Supplementary Note: Stepwise Substitutions in a Nanobody Modelled against an FkbM Family Methyltransferase

Target, an FkbM family methyltransferase from the TACK group of archaea (possibly one domain of a longer protein): MHWTIYEAFDYGEYKSLSVKDRVVVDVGAFVGDSAIYFALKGADKVIALEPHPEAYKEMLENIRLNKLENVIVPINAGLASRRGKICIERVDVERTIGTYHRPSSDGEIIALCLGELINKYGIDSNGALKLDCEGCEYDVILNDYAHVKLFDEIILECHSNVGGKPSELLKVLSRDYRCKIVKKHERTWTIHCVRK

Starting binder, a nanobody (VHH): QVQLVESGGGVVQAGGSLRLSCAASGSTSGIFKMAWYRQAPGNVRRLVAAIGVFSGTPNYEDSVRGRFTISRDNAENTVSLQMNSLKPEDTAIYYCNVIRFRRSRSRIYESWGQGTQVTVSS

Backbone model:
């Protein structure tokens, strides 16, 4: 087992999510750090979505180095309330001597929806959902709650300056879940929800 | 923003060695890939070597494979390029590059150093 990525990240918030013997949908998997954490904590399967091609490539390598290919299903896609497309945006490119940098990708990335993931992977009432995708949390929870509520346990990071107010998410989720705010840091709220 | 400071360039005879170093400072959170590029006079900037910050897995341009070694010091946010068996064709300005990811906007940030000259005399 390759411990480097596991030891490099603080998984404090993710400790709240019970993953043993569950299928976990890990949205915003980045370089595979959270997906590897969930797999090592005993998840039966981790469906790991990361839309950014470079982060996705690192995720594949980290999965291989930890020998978790049989547990983690990596997908180069985002999540949305409906299947569609998203674009990766470059925001701040610092230029120095040489002034030339590689062009930004013009490609479009597929956004999947929870319904198709649930159907494809047979996710039932024993599923866990991690949402950390900066804005897709609001779209998915507010516009696809019918599929969100099929998960037994949810952890999400939401940002007050992107896509809405955390209180709106709590109001919707409170219909079916007991939710707690487990961390606030700057404009980021981490919310943990367990089915009533 | 990320600031990158390269060092270790200079003049060396063919067959010699140099070690380039690049220290990253500032907003280094989320750096997941570090690389060296080079630009010879009249040419475009080209990848020489890259390394995954978490995987430690290197990738090399074919012309340097076996001669150059990229490595990273996790504790210092520093990437190095050990260049052995240098050839006149390796003469270029070498640039440090990092790719940083902010989880909060599905956005990639790319930063470049000022460059350091490597000159290989025959």
């Amino acid at each position: 087992m390759h411990w480097t990525i596991y030891e490099a990240f603080d998984y404090g918030e993710y400790k709240s999510l019970s993953v043993k013997d569950r299928v976990v949908v890990d949205v915003g998997a980045f370089v595979g750090d959270s997906a590897i954490y969930f797999a090592l904590k005993g998840a039966d399967k981790v469906i790991a979505l990361e839309p950014h091609p470079e982060a996705y490539k690192e995720m594949l390598e980290n999965i291989r180095l930890n020998k978790l290919e049989n547990v983690i299903v990596p997908i180069n896609a985002g999540l949305a309330s409906r299947r569609g497309k998203i674009c990766i945006e470059r925001v701040d490119v610092e230029r120095t001597i040489g002034t030339y940098h590689r062009p930004s990708s013009d490609g479009e990335i597929i956004a999947l929806c929870l319904g198709e993931l649930i159907n494809k992977y047979g996710i039932d009432s024993n599923g866990a959902l991690k949402l950390d995708c900066e804005g897709c949390e609001y779209d998915v929870i507010l516009n696809d709650y019918a599929h969100v509520k099929l998960f037994d346990e949810i952890i999400l990071e939401c940002h007050s300056n992107v896509g809405g107010k955390p209180s709106e998410l709590l109001k919707v989720l409170s219909r079916d879940y007991r939710c707690k705010i487990v961390k606030k840091h700057e404009r980021t709220w981490t919310i943990h929800c367990v089915r009533k | 923003q990320v600031q990158l400071v390269e060092s270790g360039g200079g003049v060396v005879q063919a067959g010699g060695s140099l070690r380039l170093s690049c220290a990253a400072s500032g907003s280094t959170s989320g750096i997941f890939k570090m690389a060296w590029y080079r630009q010879a006079p009249g040419n475009v900037r080209r990848l020489v070597a890259a390394i995954g910050v978490f995987s430690g897995t290197p990738n090399y341009e074919d012309s340097v494979r076996g001669r150059f070694t990229i490595s990273r010091d996790n504790a210092e946010n520093t990437v190095s390029l050990q260049m052995n068996s240098l050839k006149p064709e390796d003469t270029a300005i070498y640039y440090c590059n990092v790719i940083r990811f902010r989880r909060s906007r599905s956005r990639i940030y790319e930063s470049w150093g000022q460059g350091t000259q490597v000159t290989v005399s025959s």

The modelled site on the target combines helical residues (among them I5, Y14, D33, E54, E58 and N62), strand residues (E50, I86 to R90, V91, D92, K130, D132) and loop residues (F9, G28 to V31, H52, V93, E134). It is a mixed surface, with greasy patches set among many acidic groups and a few basic ones. Binder residues are numbered sequentially along the chain, not by an antibody scheme. All structures and outcomes here are computed; no laboratory measurement of affinity supports them. Each candidate is compared with the working design, the best found up to that point. The starting binder has no reliably modelled placement on the target.

1. The first candidate carries S104->G, in CDR3. What S104 touches is unknown, because the starting pose is unreliable. Relative to the starting design, S104->G is predicted to strengthen the association with the target, and it is carried forward. G104 now pairs backbone to backbone with target E134. Glycine's lack of a side chain may make that approach easier, though there is no earlier pose to compare.

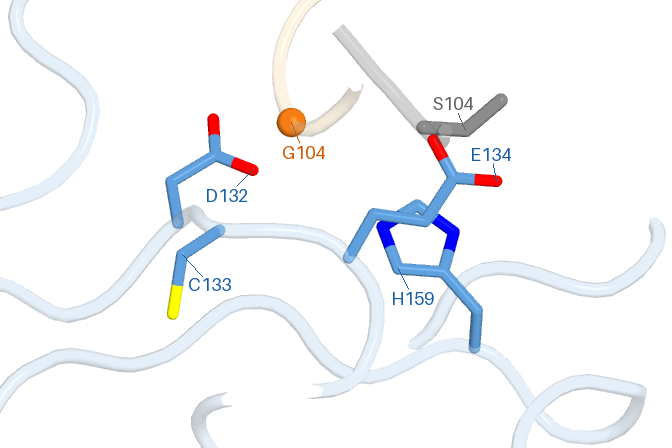
Close-up of S104->G with target residues D132, C133, E134 and H159; the old side chain is gray, the new one orange and the target's residues blue. Each close-up shows one of several predicted models, with close polar atoms joined by dashes; a bond that most other predictions lack is treated as absent in the text.

2. This candidate combines F32->Y (CDR1) with S106->T and S111->D (CDR3). F32 packs against target F30, V31, E54 and E58. S106 hydrogen-bonds the backbone of C87, pairs through its own backbone with E89 and packs on I88, while S111 only grazes V93. The F32->Y + S106->T + S111->D mutant should bind the target far less avidly than the working design, and is set aside. No dependable interface is modelled, so the contacts cannot say which substitution matters; a hydroxyl added at the greasy F30 and V31 contact is one possible cost.

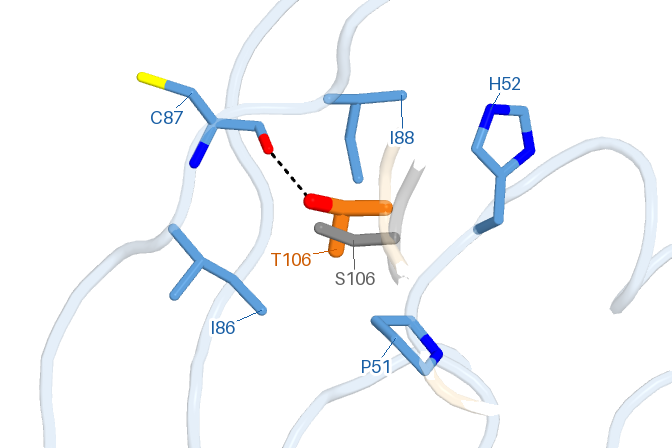
Close-up of S106->T with target residues P51, H52, I86, C87 and I88.

3. Here G104->R is tested alone. G104 offers the target only its backbone, paired with that of E134. The G104->R form of the binder is predicted to grip the target less tightly, and the working design keeps its glycine. The model finds no trustworthy pose for R104. Opposite charge near E134 might have been expected to help, so the bulk of arginine is the likelier problem.

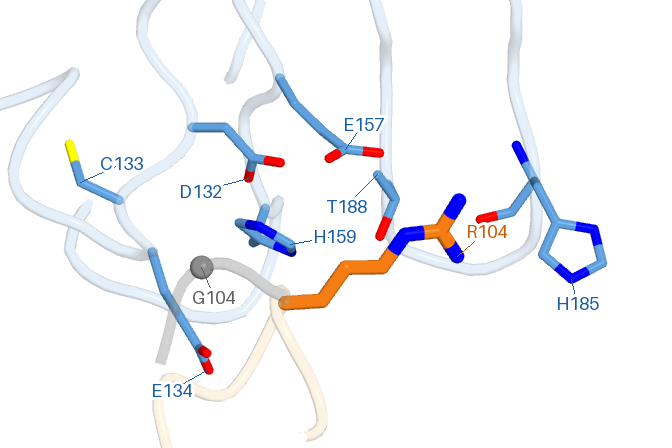
Close-up of G104->R, laid onto the earlier design's pose, with target residues including D132, E134, E157 and H159.

4. K33->P (CDR1) is joined with R105->I (CDR3). K33 forms a salt bridge with target E54, and R105 both packs on E134 and forms a salt bridge with it. By the model's reckoning, the K33->P + R105->I variant is a far weaker binder than the working design, which stays unchanged. No interface can be assigned with confidence. Proline cannot replace lysine's charge beside E54, which may contribute, but the two substitutions are not separated.

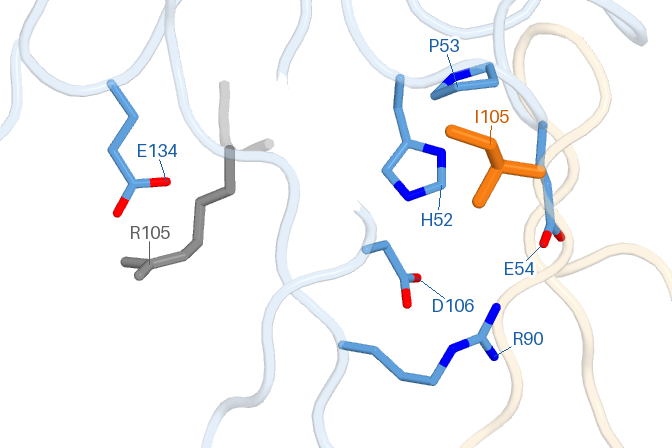
Close-up of R105->I, laid onto the earlier design's pose, with target residues including H52, E54, R90 and E134.

5. This candidate brings together G30->D (CDR1), I99->V and R103->S (both CDR3). G30 and I99 make only slight contact, with F30 and E54 respectively. R103 packs on F30 and D132 and forms salt bridges with D33 and D132, despite lying near the like-charged K130. Relative to the working design, G30->D + I99->V + R103->S is predicted to weaken the association with the target greatly, and is dropped. The new contacts are unresolved. Serine has no charge to offer D33 and D132, a plausible part of the loss.

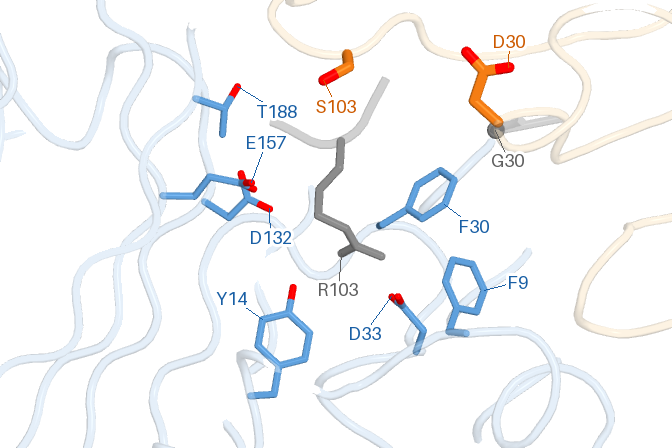
Close-up of R103->S and G30->D, laid onto the earlier design's pose, with target residues including Y14, F30, D33 and D132.

6. F54->V (CDR2) is paired with S106->I (CDR3). F54 fills a greasy area formed by target I5, F9 and V31; S106 holds the C87 and E89 hydrogen bonds and rests on I88. The F54->V + S106->I mutant should bind the target far less avidly than the working design, which is retained. No reliable pose emerges. Valine covers less surface than phenylalanine, and isoleucine has no hydroxyl to bond with C87, so either change could be costly.

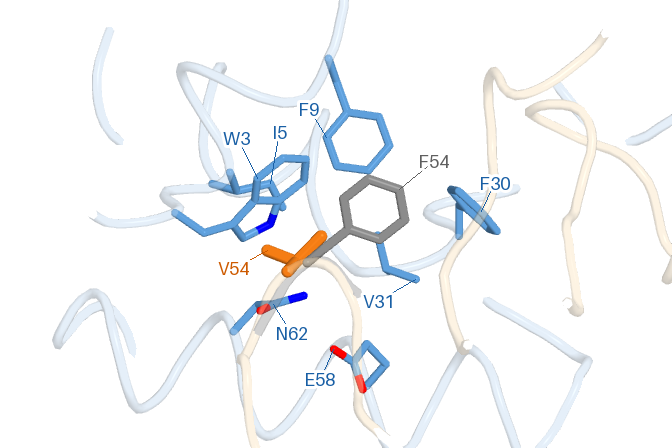
Close-up of F54->V with target residues including I5, F9, V31 and N62.

7. The substitutions are Y109->A, E110->K and S111->D, adjacent in CDR3. Y109 packs on V91 and V93. E110 packs on R90, forms a salt bridge with it, and pairs through its backbone with V91 and V93; S111 lies lightly against V93. The Y109->A + E110->K + S111->D form of the binder is predicted to grip the target much less tightly, so none of the three is kept. The model leaves the binder without a dependable placement. Lysine would set positive charge against R90, a likely though unisolated contributor.

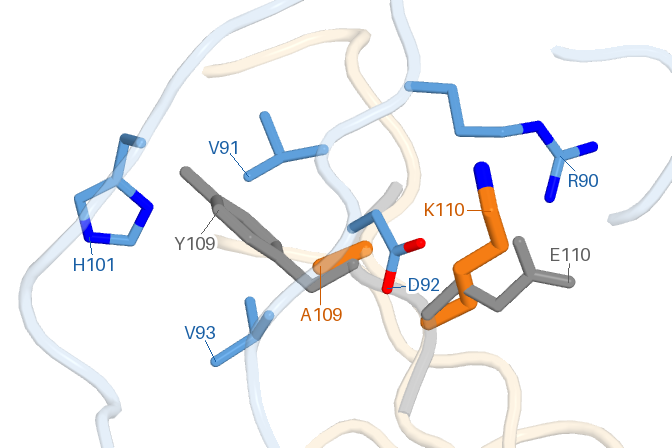
Close-up of E110->K and Y109->A, laid onto the earlier design's pose, with target residues R90, V91, D92, V93 and H101.

8. I108->R and Y109->I fall side by side in CDR3. I108 packs on H52 and R90 while its backbone pairs with E89 and V91; Y109 covers V91 and V93. By the model's reckoning, the I108->R + Y109->I variant is a far weaker binder than the working design, which carries on as before. No new contacts can be read with confidence. An arginine at 108 would bring like charge towards R90, which may explain some of the loss.

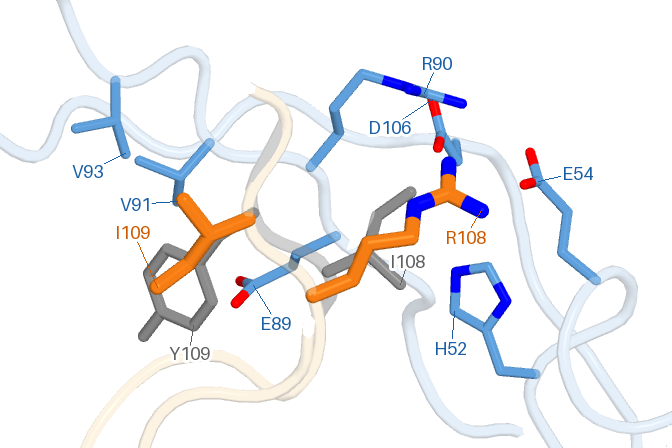
Close-up of I108->R and Y109->I, laid onto the earlier design's pose, with target residues including H52, E89, R90 and V91.

9. The same two positions change again, now as I108->T + Y109->N. The residues replaced are still I108, against H52 and R90, and Y109, against V91 and V93. Relative to the working design, I108->T + Y109->N is predicted to weaken the association with the target greatly, and it is not adopted. Again the pose is unreliable. Both replacements are smaller and more polar, which probably suits the valines poorly, but their separate effects are unknown.

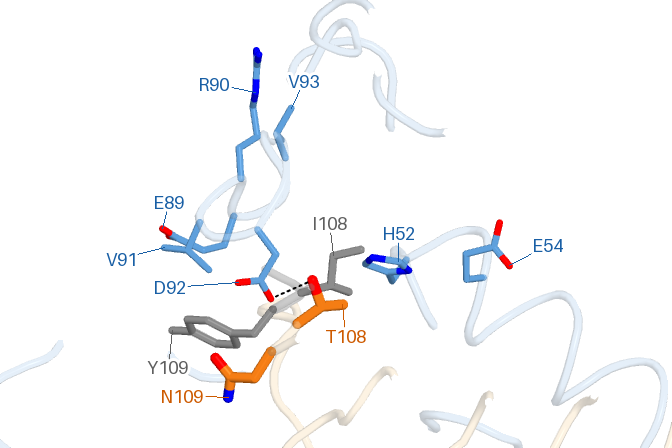
Close-up of I108->T and Y109->N with target residues including H52, E89, R90, V91 and V93.

10. I99->N accompanies G104->R, both in CDR3. I99 makes a marginal contact with E54, and G104 contributes its backbone pairing with E134. The I99->N + G104->R mutant should bind the target less avidly than the working design, and both substitutions are discarded. The interface is not resolved. G104->R alone is predicted to do harm of similar size, so its bulk could account for this result; any effect of N99 remains unclear.

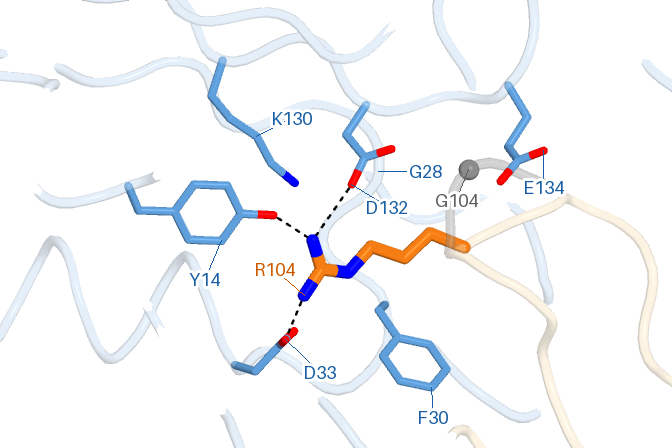
Close-up of G104->R with target residues including Y14, D33, D132 and E134.

11. R105->Y is combined with I108->L in CDR3. R105 packs on and forms a salt bridge with E134, while I108 sits against H52 and R90 with its backbone paired to E89 and V91. The R105->Y + I108->L form of the binder is predicted to grip the target much less tightly, and the working design stands. No contacts are modelled reliably. Leucine is as greasy as isoleucine, so lost hydrophobicity at 108 is not the explanation, and the contacts supply no other.

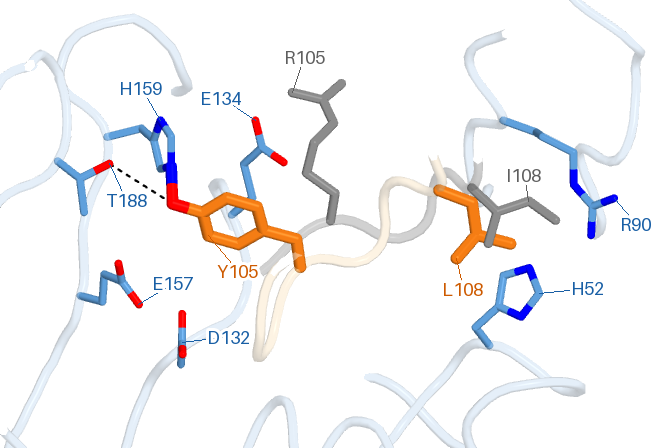
Close-up of R105->Y and I108->L with target residues including H52, R90, D132 and E134.

12. R105->S is made alone, removing the arginine that packs on E134 and pairs with its charge. By the model's reckoning, the R105->S variant is about as good a binder as the working design; with no gain, it is not carried forward. S105 makes only faint contact with E50 and E134. The salt bridge to E134 therefore seems to contribute little in this setting.

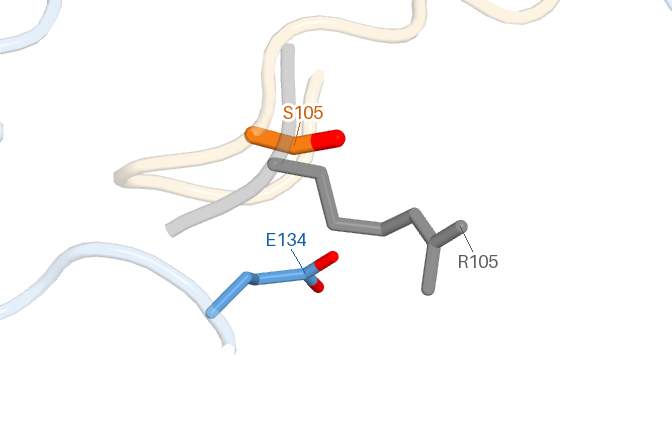
Close-up of R105->S with target residue E134.

13. This candidate joins F101->G and R105->Y in CDR3. F101 packs on F30 and H52; R105 has its packing and salt bridge with E134. Relative to the working design, F101->G + R105->Y is predicted to strengthen the association with the target greatly, and both substitutions are carried forward. G101 keeps a slight touch on F30, Y105 packs on E134 without a salt bridge, and the unchanged R103 gains packing on Y14. Losing a large ring at 101 may relieve crowding, but the contacts do not clearly explain so large a gain, nor divide it between the two.

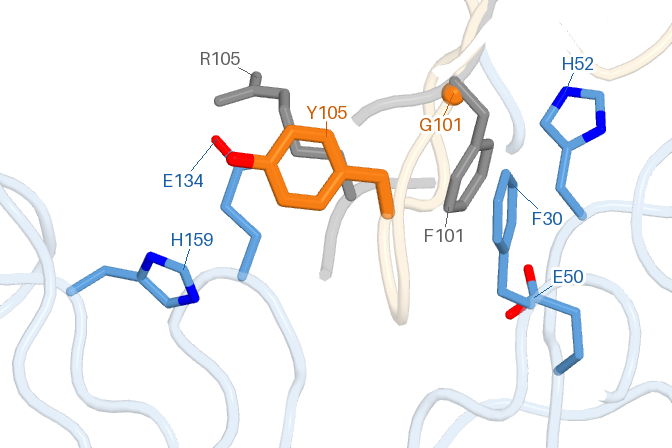
Close-up of R105->Y and F101->G with target residues F30, E50, H52, E134 and H159.

14. S55->L (CDR2) is combined with R103->Y and I108->W (CDR3). S55 hydrogen-bonds E58 and packs on E61. R103 hydrogen-bonds Y14, packs around G28, F30 and D132, and forms a salt bridge with D33; I108 retains its place at H52 and R90. The S55->L + R103->Y + I108->W mutant should bind the target far less avidly than the working design, and is abandoned. The model gives no dependable interface. Tyrosine cannot supply the positive charge that faces D33, one probable cost among three untested separately.

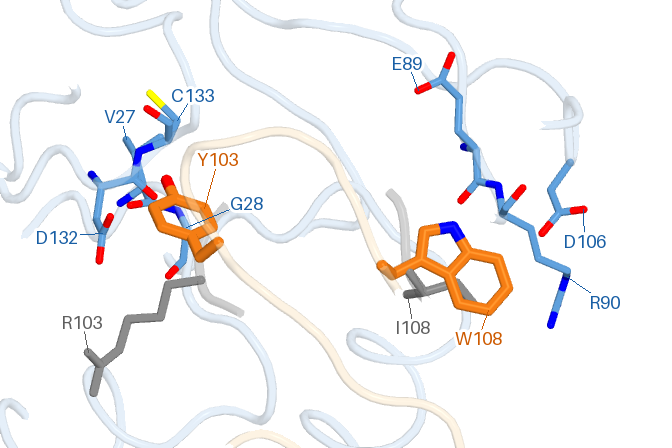
Close-up of R103->Y and I108->W, laid onto the earlier design's pose, with target residues including G28, E89, R90 and D132.

15. G30->H (CDR1), F54->L (CDR2) and R102->Y (CDR3) are introduced together. G30 grazes F30; F54 packs on I5, A8, F9 and V31; R102 lightly touches F30, E157, H159 and T188. The G30->H + F54->L + R102->Y form of the binder is predicted to grip the target more tightly, and all three are carried forward. H30 still only brushes F30. L54 packs on I5, V31, D33 and N62, and Y102 lightly meets F30 and E50. Elsewhere R103 gains a hydrogen bond to S34, I108 reaches E54, and S55 gives up its packing on E61. Leucine remains greasy enough for I5 and V31, but the source of the gain is not isolated.

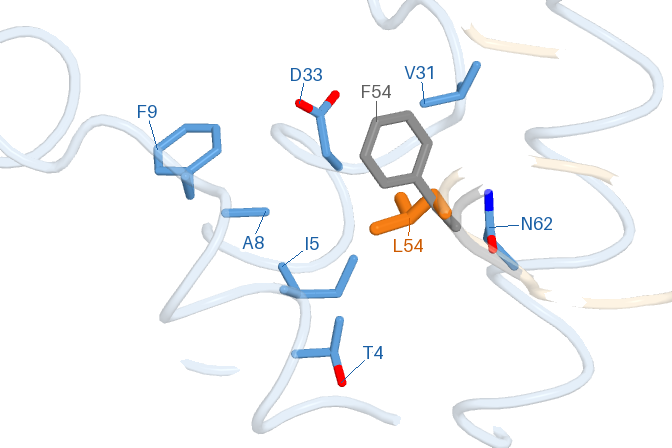
Close-up of F54->L with target residues including I5, A8, F9, V31, D33 and N62.

16. L54->V (CDR2) is paired with I99->R (CDR3). L54 packs on I5, V31, D33 and N62, and I99 slightly touches E54 and R90. By the model's reckoning, the L54->V + I99->R variant is a far weaker binder than the working design, which is left as it was. V54 shifts to W3, F9 and N62. R99 forms a salt bridge with E54 but lies near the like-charged R90, while K33 loses its own bridge to E54 and F32 its packing on A55. The new charge pair thus appears to replace an old one, at the price of repulsion.

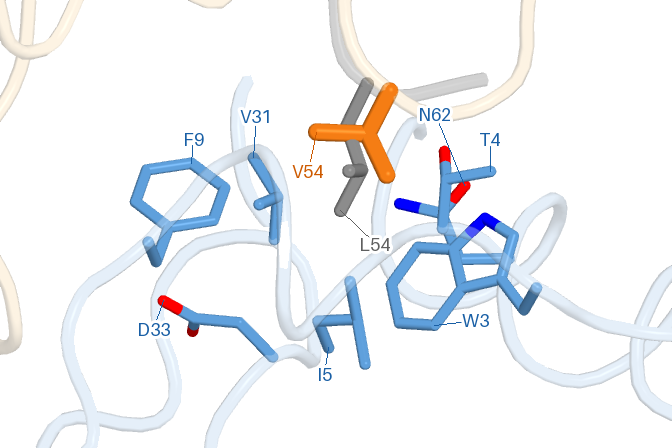
Close-up of L54->V with target residues including W3, I5, F9, V31 and N62.

17. Y109->R and S111->N are made in CDR3. Y109 packs on V91, and S111 lies lightly against V93. Relative to the working design, Y109->R + S111->N is predicted to weaken the association with the target greatly, and neither is kept. R109 hydrogen-bonds target Y100 instead of covering V91; N111 still only skims V93. K33 gains contact with E58, but L54 loses D33, S55 loses its backbone hydrogen bond to N62, and R103 loses G28. A charged side chain is probably a poor substitute for an aromatic one beside V91.

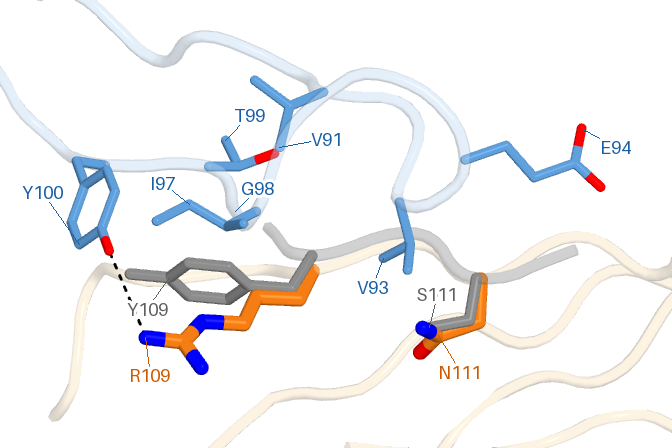
Close-up of Y109->R and S111->N with target residues including V91, V93 and Y100.

The best design overall is the one reached at candidate 15. It differs from the start by G30->H, F54->L, F101->G, R102->Y, S104->G and R105->Y, and is predicted to bind far more strongly than the start.

Final binder: QVQLVESGGGVVQAGGSLRLSCAASGSTSHIFKMAWYRQAPGNVRRLVAAIGVLSGTPNYEDSVRGRFTISRDNAENTVSLQMNSLKPEDTAIYYCNVIRGYRGYSRIYESWGQGTQVTVSS

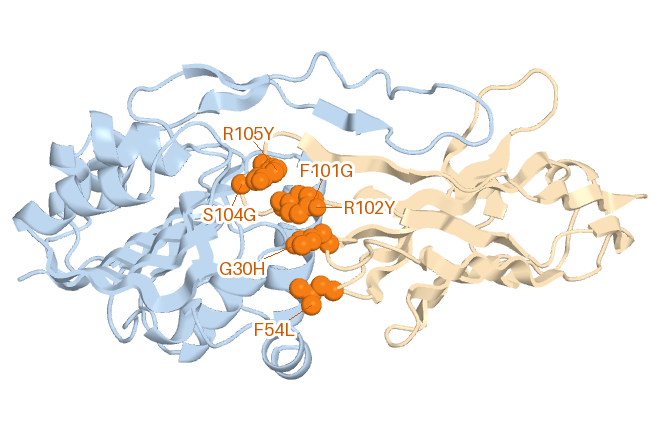
The whole final complex, with the target in pale blue, the binder in pale orange and the side chains that differ from the start as orange spheres.

What this target wants from a binder, as far as the predictions show, is a CDR3 that lies along the strand at E89 to V93, with CDR1 and CDR2 covering the neighbouring helices. In CDR3, the predictions favor isoleucine at 108 and tyrosine at 109: every replacement tried at either falls far behind, though always alongside another substitution. They also favor acidic E110 facing R90, small S106 at C87 and E89, and basic R103 facing D33 and D132, with the same caution. Position 104 is clearer, since glycine is favored over serine and arginine in single substitutions. Position 105 is tolerant: its salt bridge to E134 appears dispensable, and tyrosine there belongs to the best design.

In CDR1 and CDR2, the predictions favor aromatic F32 against F30 and V31, basic K33 beside E54, and a greasy side chain larger than valine at 54, near I5 and V31. S55, which can hydrogen-bond E58, is also best left alone. These lessons rest on combined substitutions and remain tentative. The things to avoid are bulk at 104, positive charge near R90, and loss of positive charge near D33 and D132.